# Designing a minibinder for bacterial ribosome-binding factor A

Target sequence: MKHKRSDKVAETIHTTISTILSRGLNDPRIGFVTITGVEVTDDLHLARIFFTVIGDEAAKKSSEAGLNSAARFIRHELGKVLKMRYTPDILFKYDHSQEYGQRIDDLLREVGTGNDGNDSEDR

Starting binder: SEDEEIEELRERFERVMEFLMKKASSREQRLLRLAEKQFNAAYEQALESGDKELLIRILKNPIRGLERFKKELEQ

A model of the two together, with the target as the first chain:
């Protein structure tokens, strides 16, 4: 099984950003945010960082705005960890998949990805 | 003291999380569990470091958002 360099970078970004966010950013627009995934482009120049937040549409909007306004600071902190020639630009995007039928997505993922994980011991 | 502040913040976090788990929708409960897992990982790491100022910061951050959500549900 091959690991792309972008996947390894994404794993490091996920861990690092989760740590940065848990310590808190001094921005009242940002609610209780959870990072659900990171995707890095193959050229390593952009990282899309998917998140959820507890609350309503106002909380989602304000959190997305606050996170993206802090993106330069967060990218600078990432640079200290990644030690790459160019640290990826970052963009926070709300993870809409958590809002509509997460159970349905889980069922479809189990069926589509492999029979091995099905453990149909539930007879 | 810092130890007293940490205990108070933990109790607030646990109390608000318990309230939300009882009142929130199934979807919201799933989101809360994801958030709690990420919080627990950060909290355990900070606990191992012995950095009490960091523990206080990690606790305060989610409480603001969780208590705001609780207040909205009570109205």
């Amino acid at each position: 099984m091959k690991h792309k360099r972008s996947d390894k970078v994404a794993e490091t970004i996920h861990t690092t950003i989760s740590t940065i966010l848990s310590r808190g950013l001094n921005d009242p627009r940002i609610g209780f945010v959870t990072i659900t995934g990171v995707e890095v482009t193959d050229d390593l120049h952009l990282a899309r960082i998917f998140f959820t937040v507890i609350g309503d549409e106002a909380a989602k909007k304000s959190s997305e705005a606050g996170l993206n306004s802090a993106a330069r600071f967060i990218r600078h902190e990432l640079g200290k960890v990644l030690k790459m020639r160019y640290t990826p630009d970052i963009l926070f995007k709300y993870d809409h998949s958590q809002e509509y039928g997460q159970r349905i997505d889980d069922l479809l993922r189990e069926v589509g990805t492999g029979n091995d994980g099905n453990d149909s011991e539930d007879r | 003291s810092e130890d007293e502040e940490i205990e108070e913040l933990r109790e607030r976090f646990e109390r608000v999380m318990e309230f939300l788990m009882k009142k929130a929708s199934s979807r919201e409960q799933r989101l809360l569990r994801l958030a709690e897992k990420q919080f627990n990982a950060a909290y355990e790491q900070a606990l191992e470091s012995g950095d009490k100022e960091l523990l206080i910061r990690i606790l305060k951050n989610p409480i603001r958002g969780l208590e705001r959500f609780k207040k909205e549900l009570e109205q």

Every structure here, and every gain, loss or tie, is a computational estimate rather than a measurement.

## Variant 1

Problem: What does S26D+Q38F, in binder helix 2, do to the starting design?

Solution: Predicted affinity falls. Binder Ser26 has no steady contact, but Gln38 hydrogen-bonds to target Ser18 and the backbone of Val33 and Ile35. Phenylalanine cannot make those bonds, a plausible cost, although the variant has no reliable pose to inspect.

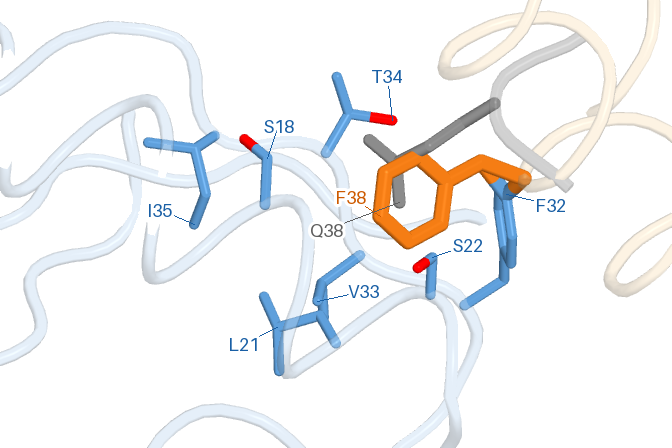
Q38F near target Ser18, Val33 and Ile35, with the old side chain gray, the new orange and target residues blue. Throughout, dashed lines are the polar contacts of just the one model drawn; the text counts only contacts that most of the models share.

## Variant 2

Problem: How does L54F+N61S, in helix 3, fare?

Solution: The calculation disfavors it. Binder Leu54 originally rests against target Arg23, while binder Asn61 hydrogen-bonds to the target's Leu21 backbone. Serine may be too short or phenylalanine too bulky, but the new arrangement is uncertain.

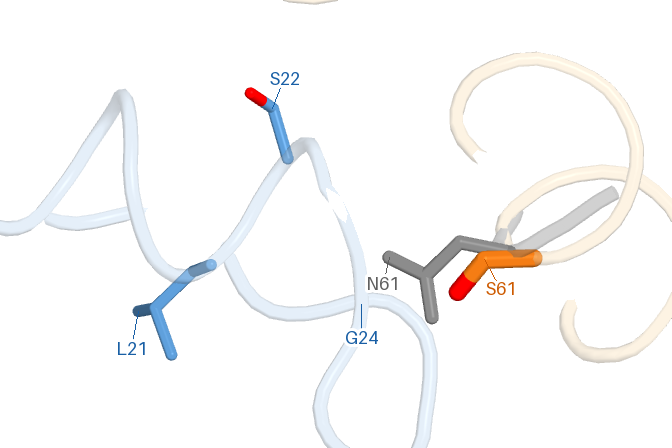
N61S overlaid on the parent pose, near target Leu21, Ser22 and Gly24.

## Variant 3

Problem: What follows from S26D+R68M, spanning helices 2 and 3?

Solution: The pair underperforms in silico and cannot be placed confidently. Binder Ser26 has no regular partner and Arg68 only grazes target Pro28, so contacts do not explain the loss.

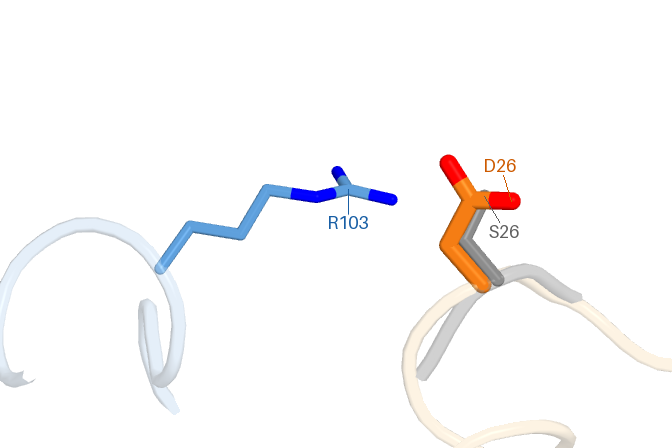
S26D overlaid on the parent pose, with target Arg103.

## Variant 4

Problem: How does N61H+R64M, in helix 3, compare with the parent sequence?

Solution: It is predicted to be deleterious, with no dependable pose. Binder Arg64 only brushes target Leu25. A histidine ring may fail to reproduce binder Asn61's bond to the target backbone, though neither replacement is isolated.

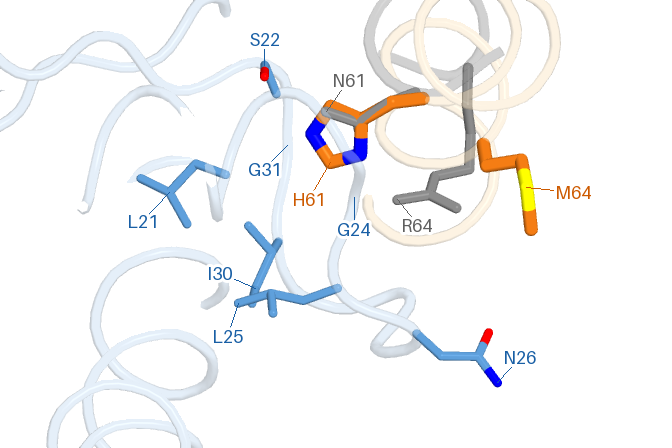
N61H+R64M overlaid on the parent pose, near target Leu21, Leu25 and Ile30.

## Variant 5

Problem: What is the effect of R30L in helix 2?

Solution: Predicted affinity drops. Binder Arg30 makes only glancing contact with target Gln102, yet exchanging its charge for a branched hydrocarbon leaves the complex ill-defined. The contacts offer no clear reason.

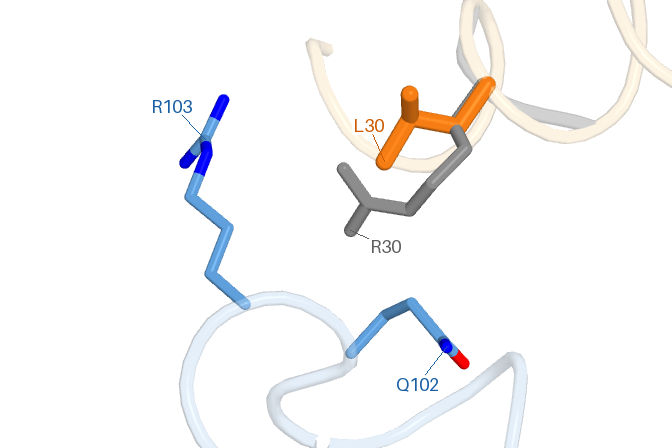
R30L overlaid on the parent pose, with target Gln102 and Arg103.

## Variant 6

Problem: Does R57Q, in helix 3, change predicted affinity?

Solution: It is predicted to be neutral. Binder Arg57 lies against target Arg23, whereas the shorter, uncharged glutamine skims Ser22 and Arg23. Binder Gln38 also loses contact with target Ser18. The parent sequence stays.

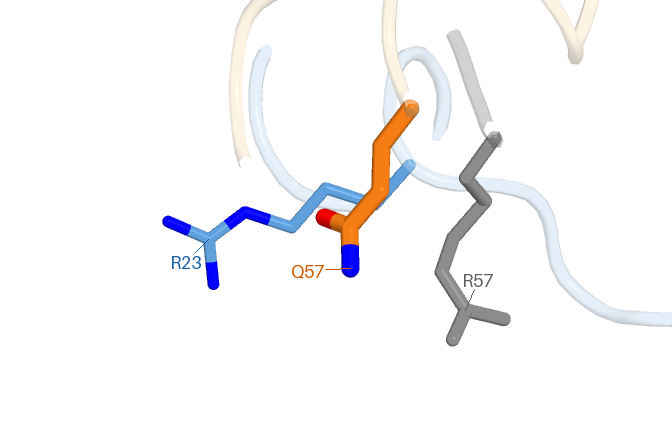
R57Q beside target Arg23.

## Variant 7

Problem: What about R57E at the same position?

Solution: This replacement is disfavored by the calculation. Glutamate might be expected to pair with target Arg23, but no trustworthy pose emerges. An opposite charge nearby is apparently not enough.

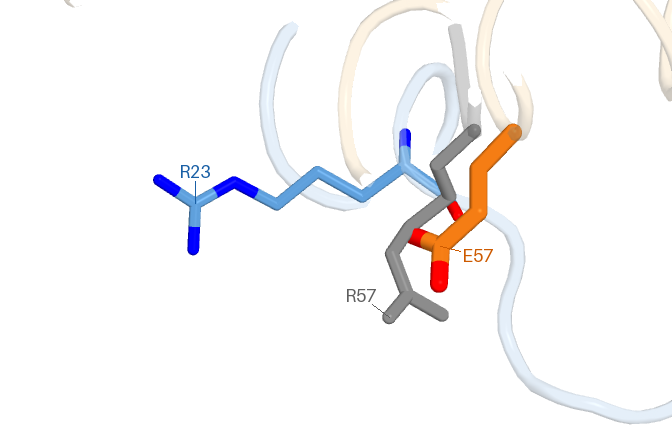
R57E with target Arg23.

## Variant 8

Problem: How does R30Y+P62A, across helices 2 and 3, perform?

Solution: Predicted affinity rises sharply, and this becomes the parent sequence. The light contact of binder position 30 shifts from target Gln102 to Gln98. Binder Ala62 meets target Phe32, as proline does, and binder Arg68 gains a hydrogen bond to the target's Pro28 backbone. Removing proline may regularize helix 3, but either replacement could be responsible.

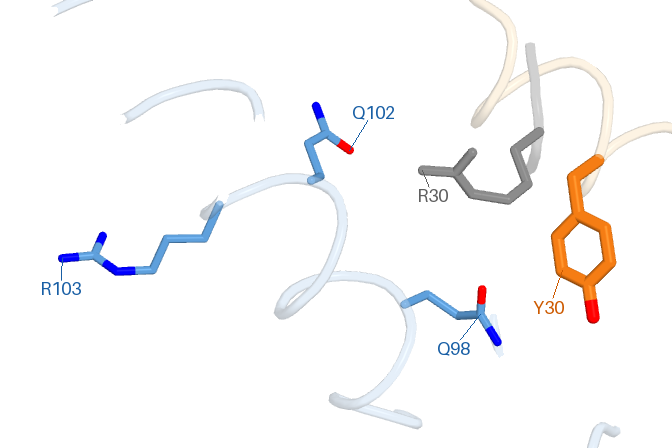
R30Y near target Gln98, Gln102 and Arg103.

## Variant 9

Problem: What does I58E+N61Q, in helix 3, do to this parent sequence?

Solution: It underperforms badly in silico, without a credible pose. In the parent, binder Ile58 grazes target Ser22 and Arg23, and binder Asn61 bonds to the target backbone at Leu21 and Ser22. Glutamine's extra methylene may misplace the amide, or the added charge may fit poorly.

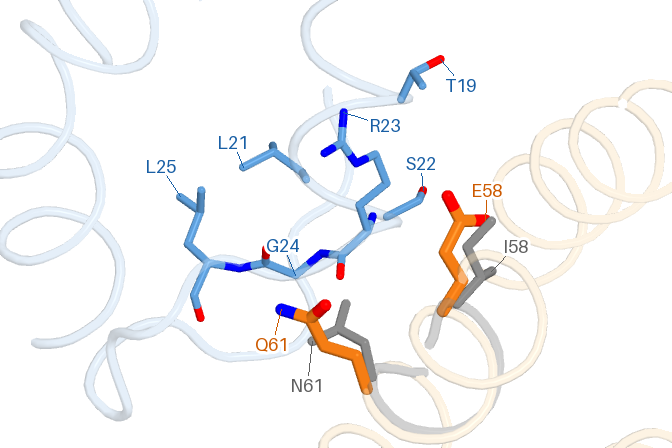
I58E+N61Q overlaid on the parent pose, near target Leu21, Ser22 and Arg23.

## Variant 10

Problem: What happens with E28M+A62I, in helices 2 and 3?

Solution: The calculation strongly disfavors it, and its placement is unresolved. Binder Glu28 scarcely reaches target Ile54, while binder Ala62 sits against target Phe32. A β-branched isoleucine may crowd that ring, though methionine could also contribute.

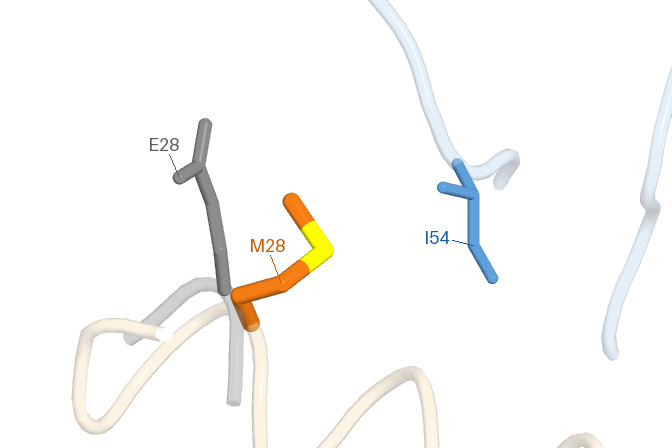
E28M with target Ile54.

## Variant 11

Problem: What does A35G, in helix 2, do to predicted affinity?

Solution: Predicted affinity rises, and Gly35 joins the parent sequence. Binder Ala35 leans on target Phe32, whereas glycine makes a backbone hydrogen bond to target Thr34. Losing the methyl group probably lets the helix approach this strand, outweighing binder Ala62's lost contact with target Phe32.

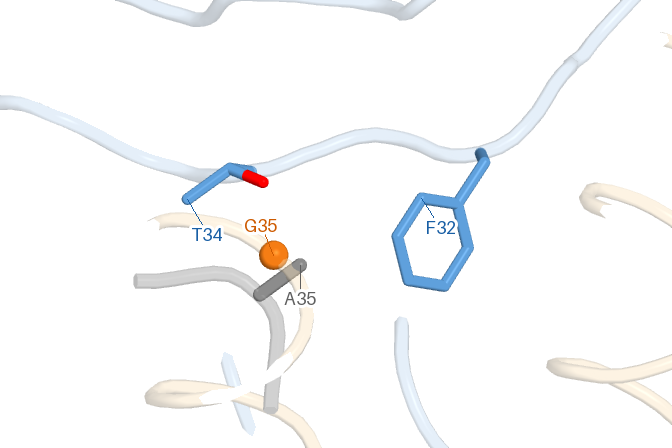
A35G beside target Phe32 and Thr34.

## Variant 12

Problem: How does L34T+L54R, in helices 2 and 3, fare?

Solution: It is predicted to be highly deleterious. Binder Thr34 meets target Thr34 more closely than leucine does. Binder Arg54 hydrogen-bonds to target Ser22 but replaces leucine with a positive charge against target Arg23. Binder Gln38 also loses its bonds to target Ser18 and Val33. Repulsion and those lost bonds may both matter.

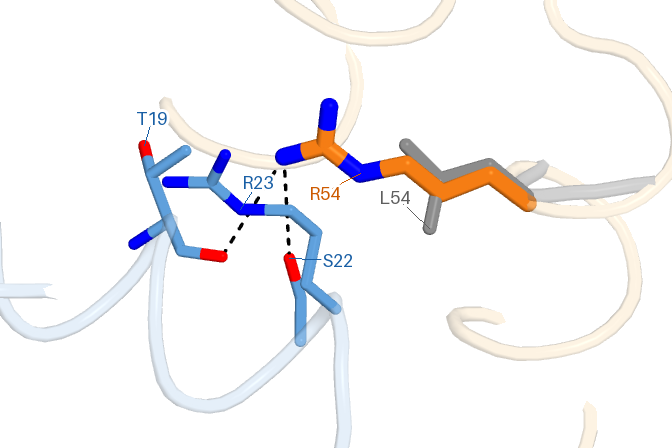
L54R near target Ser22 and Arg23, with the parent overlaid on the new pose.

## Variant 13

Problem: What results from L54A+R57Q in helix 3?

Solution: It outperforms the parent sequence in silico and takes its place. Binder Ala54 only brushes target Arg23, where leucine presses against it, and position 57 remains peripheral. The earlier neutrality of R57Q suggests that trimming position 54 helps, but that comparison uses a different background.

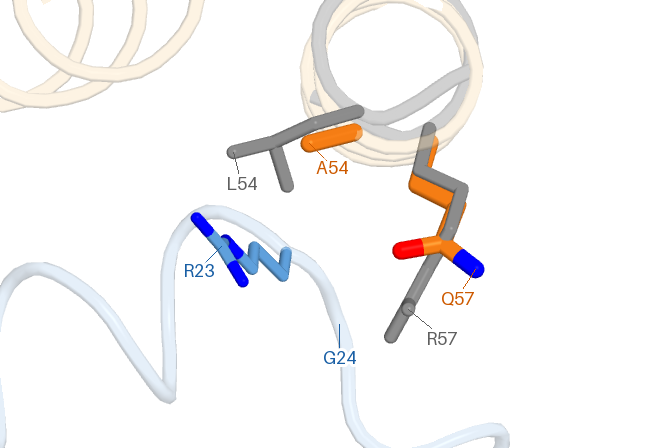
L54A+R57Q near target Arg23 and Gly24.

## Variant 14

Problem: How does R27N+G65N, in helices 2 and 3, compare?

Solution: Predicted affinity holds about level, and the pair is not kept. Binder position 27 retains contact with target Gln102. Where binder Gly65 skims target Phe32, asparagine nestles against it and bonds to the target's Gly31 backbone. The bond to target Ile30 passes from binder Arg64 to Arg68, which releases target Ser62.

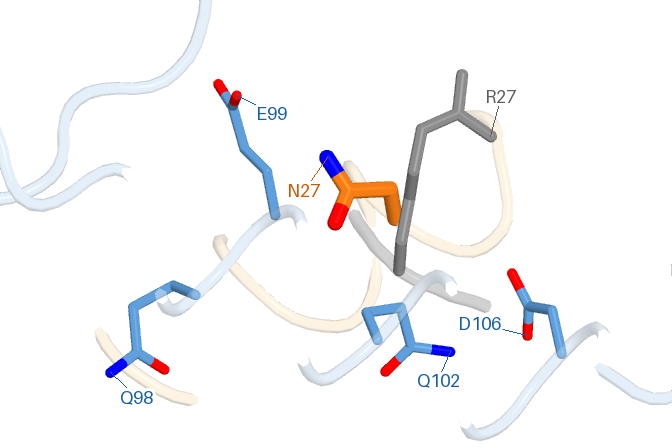
R27N near target Gln98, Gln102 and Asp106.

## Variant 15

Problem: What does G65N do alone?

Solution: It too is predicted to be neutral and is left out. Binder Asn65 again bonds to target Gly31, while binder Arg64 and Arg68 lose their bonds to target Ile30 and Ser62, respectively. Gains and losses seem to cancel.

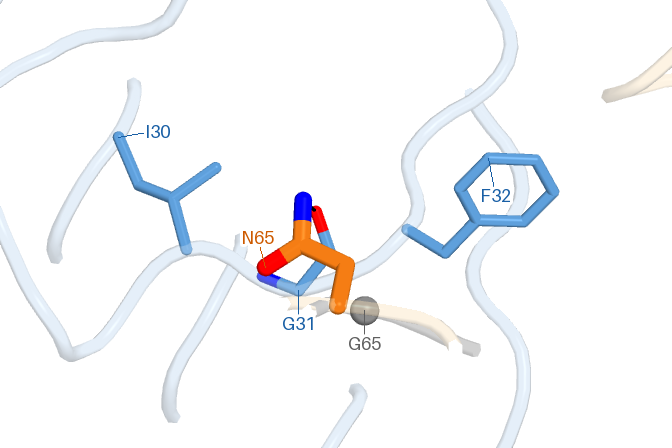
G65N beside target Ile30, Gly31 and Phe32.

## Variant 16

Problem: What is the effect of R68V+F69Y in helix 3?

Solution: The calculation shows no clear preference, so the parent sequence stands. Valine forfeits binder Arg68's hydrogen bonds to target Pro28 and Ser62, while tyrosine preserves binder Phe69's packing against target Ile54 and Gly55. Those bonds may be dispensable, unless tyrosine compensates.

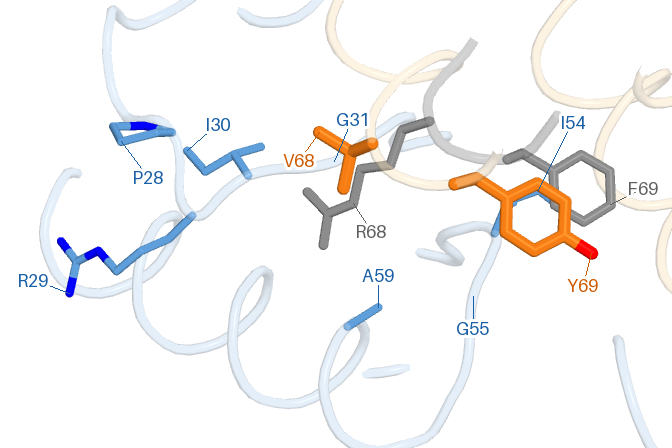
R68V+F69Y near target Pro28, Ile54 and Gly55.

## Variant 17

Problem: How does A54I+N61Q, in helix 3, perform?

Solution: Predicted affinity falls steeply. Binder Ile54 regains packing against target Arg23. Binder Gln61 still touches target Gly24 but lacks asparagine's bonds to the Leu21 and Ser22 backbone, and binder Arg64 releases target Ile30. This suggests that amide reach matters, although added bulk at position 54 may share the blame.

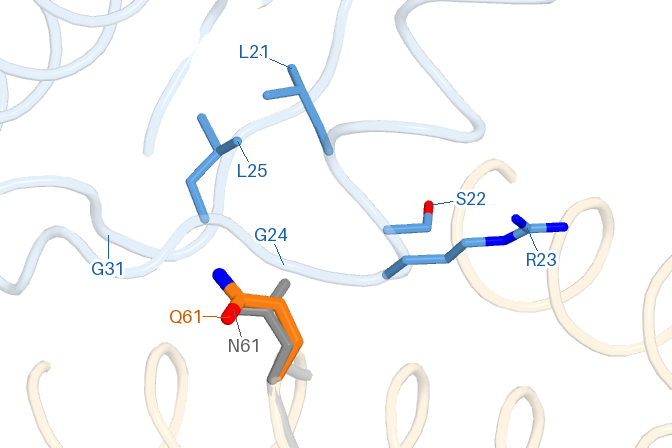
N61Q near target Leu21, Ser22 and Gly24.

## Variant 18

Problem: What follows from Q38V+L66M, in helices 2 and 3?

Solution: The pair is heavily disfavored by the calculation. Binder Met66 keeps leucine's contact with target Phe32. Binder Val38 touches target Thr34 but cannot supply glutamine's bonds to target Ser18, Val33 and Ile35, and binder Gly35 loses its backbone bond too. Dismantling this polar network is the likelier cause.

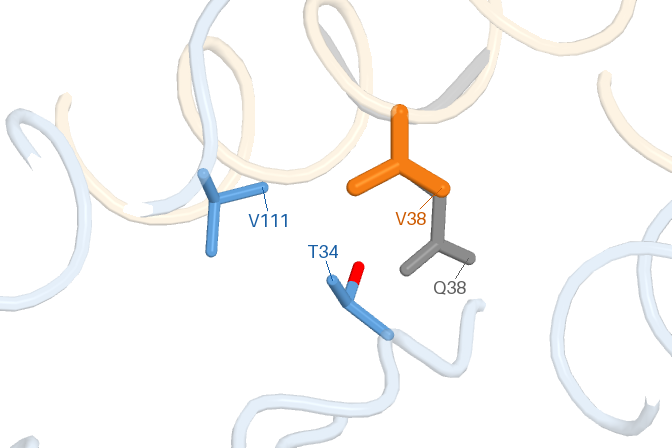
Q38V with target Thr34 and Val111, the parent overlaid on the new pose.

## What the target wants

The best design is variant 13, which carries R30Y+A35G+L54A+R57Q+P62A and far outperforms the start in silico, with a confidently predicted interface.

Final sequence: SEDEEIEELRERFERVMEFLMKKASSREQYLLRLGEKQFNAAYEQALESGDKEALIQILKNAIRGLERFKKELEQ

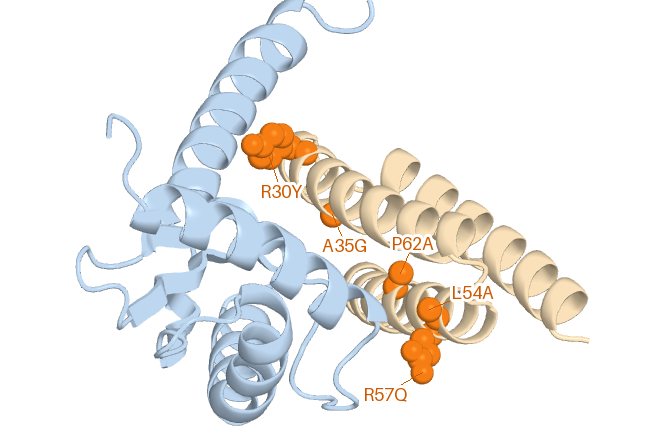
The final complex, with the target pale blue, the binder pale orange and changed side chains as orange spheres.

The predictions favor two binder amides that engage the target backbone: Gln38 at Val33 and Ile35, and Asn61 at Leu21 and Ser22. Every variant replacing either fares worse, though always alongside another replacement. Binder Leu31, Leu32, Leu66 and Phe69 provide hydrophobic cover around target Phe32 and Ile54.

Small residues are favored nearby: glycine at binder position 35 and, on evidence from paired replacements, alanine at 62 (with Tyr30) and 54 (with Gln57). Binder positions 27, 65, 68 and 69 tolerate the changes tried. The calculations argue against leucine at 30 and glutamate at 57 and, less directly, against isoleucine at 62 and bulk or positive charge at 54, facing target Arg23.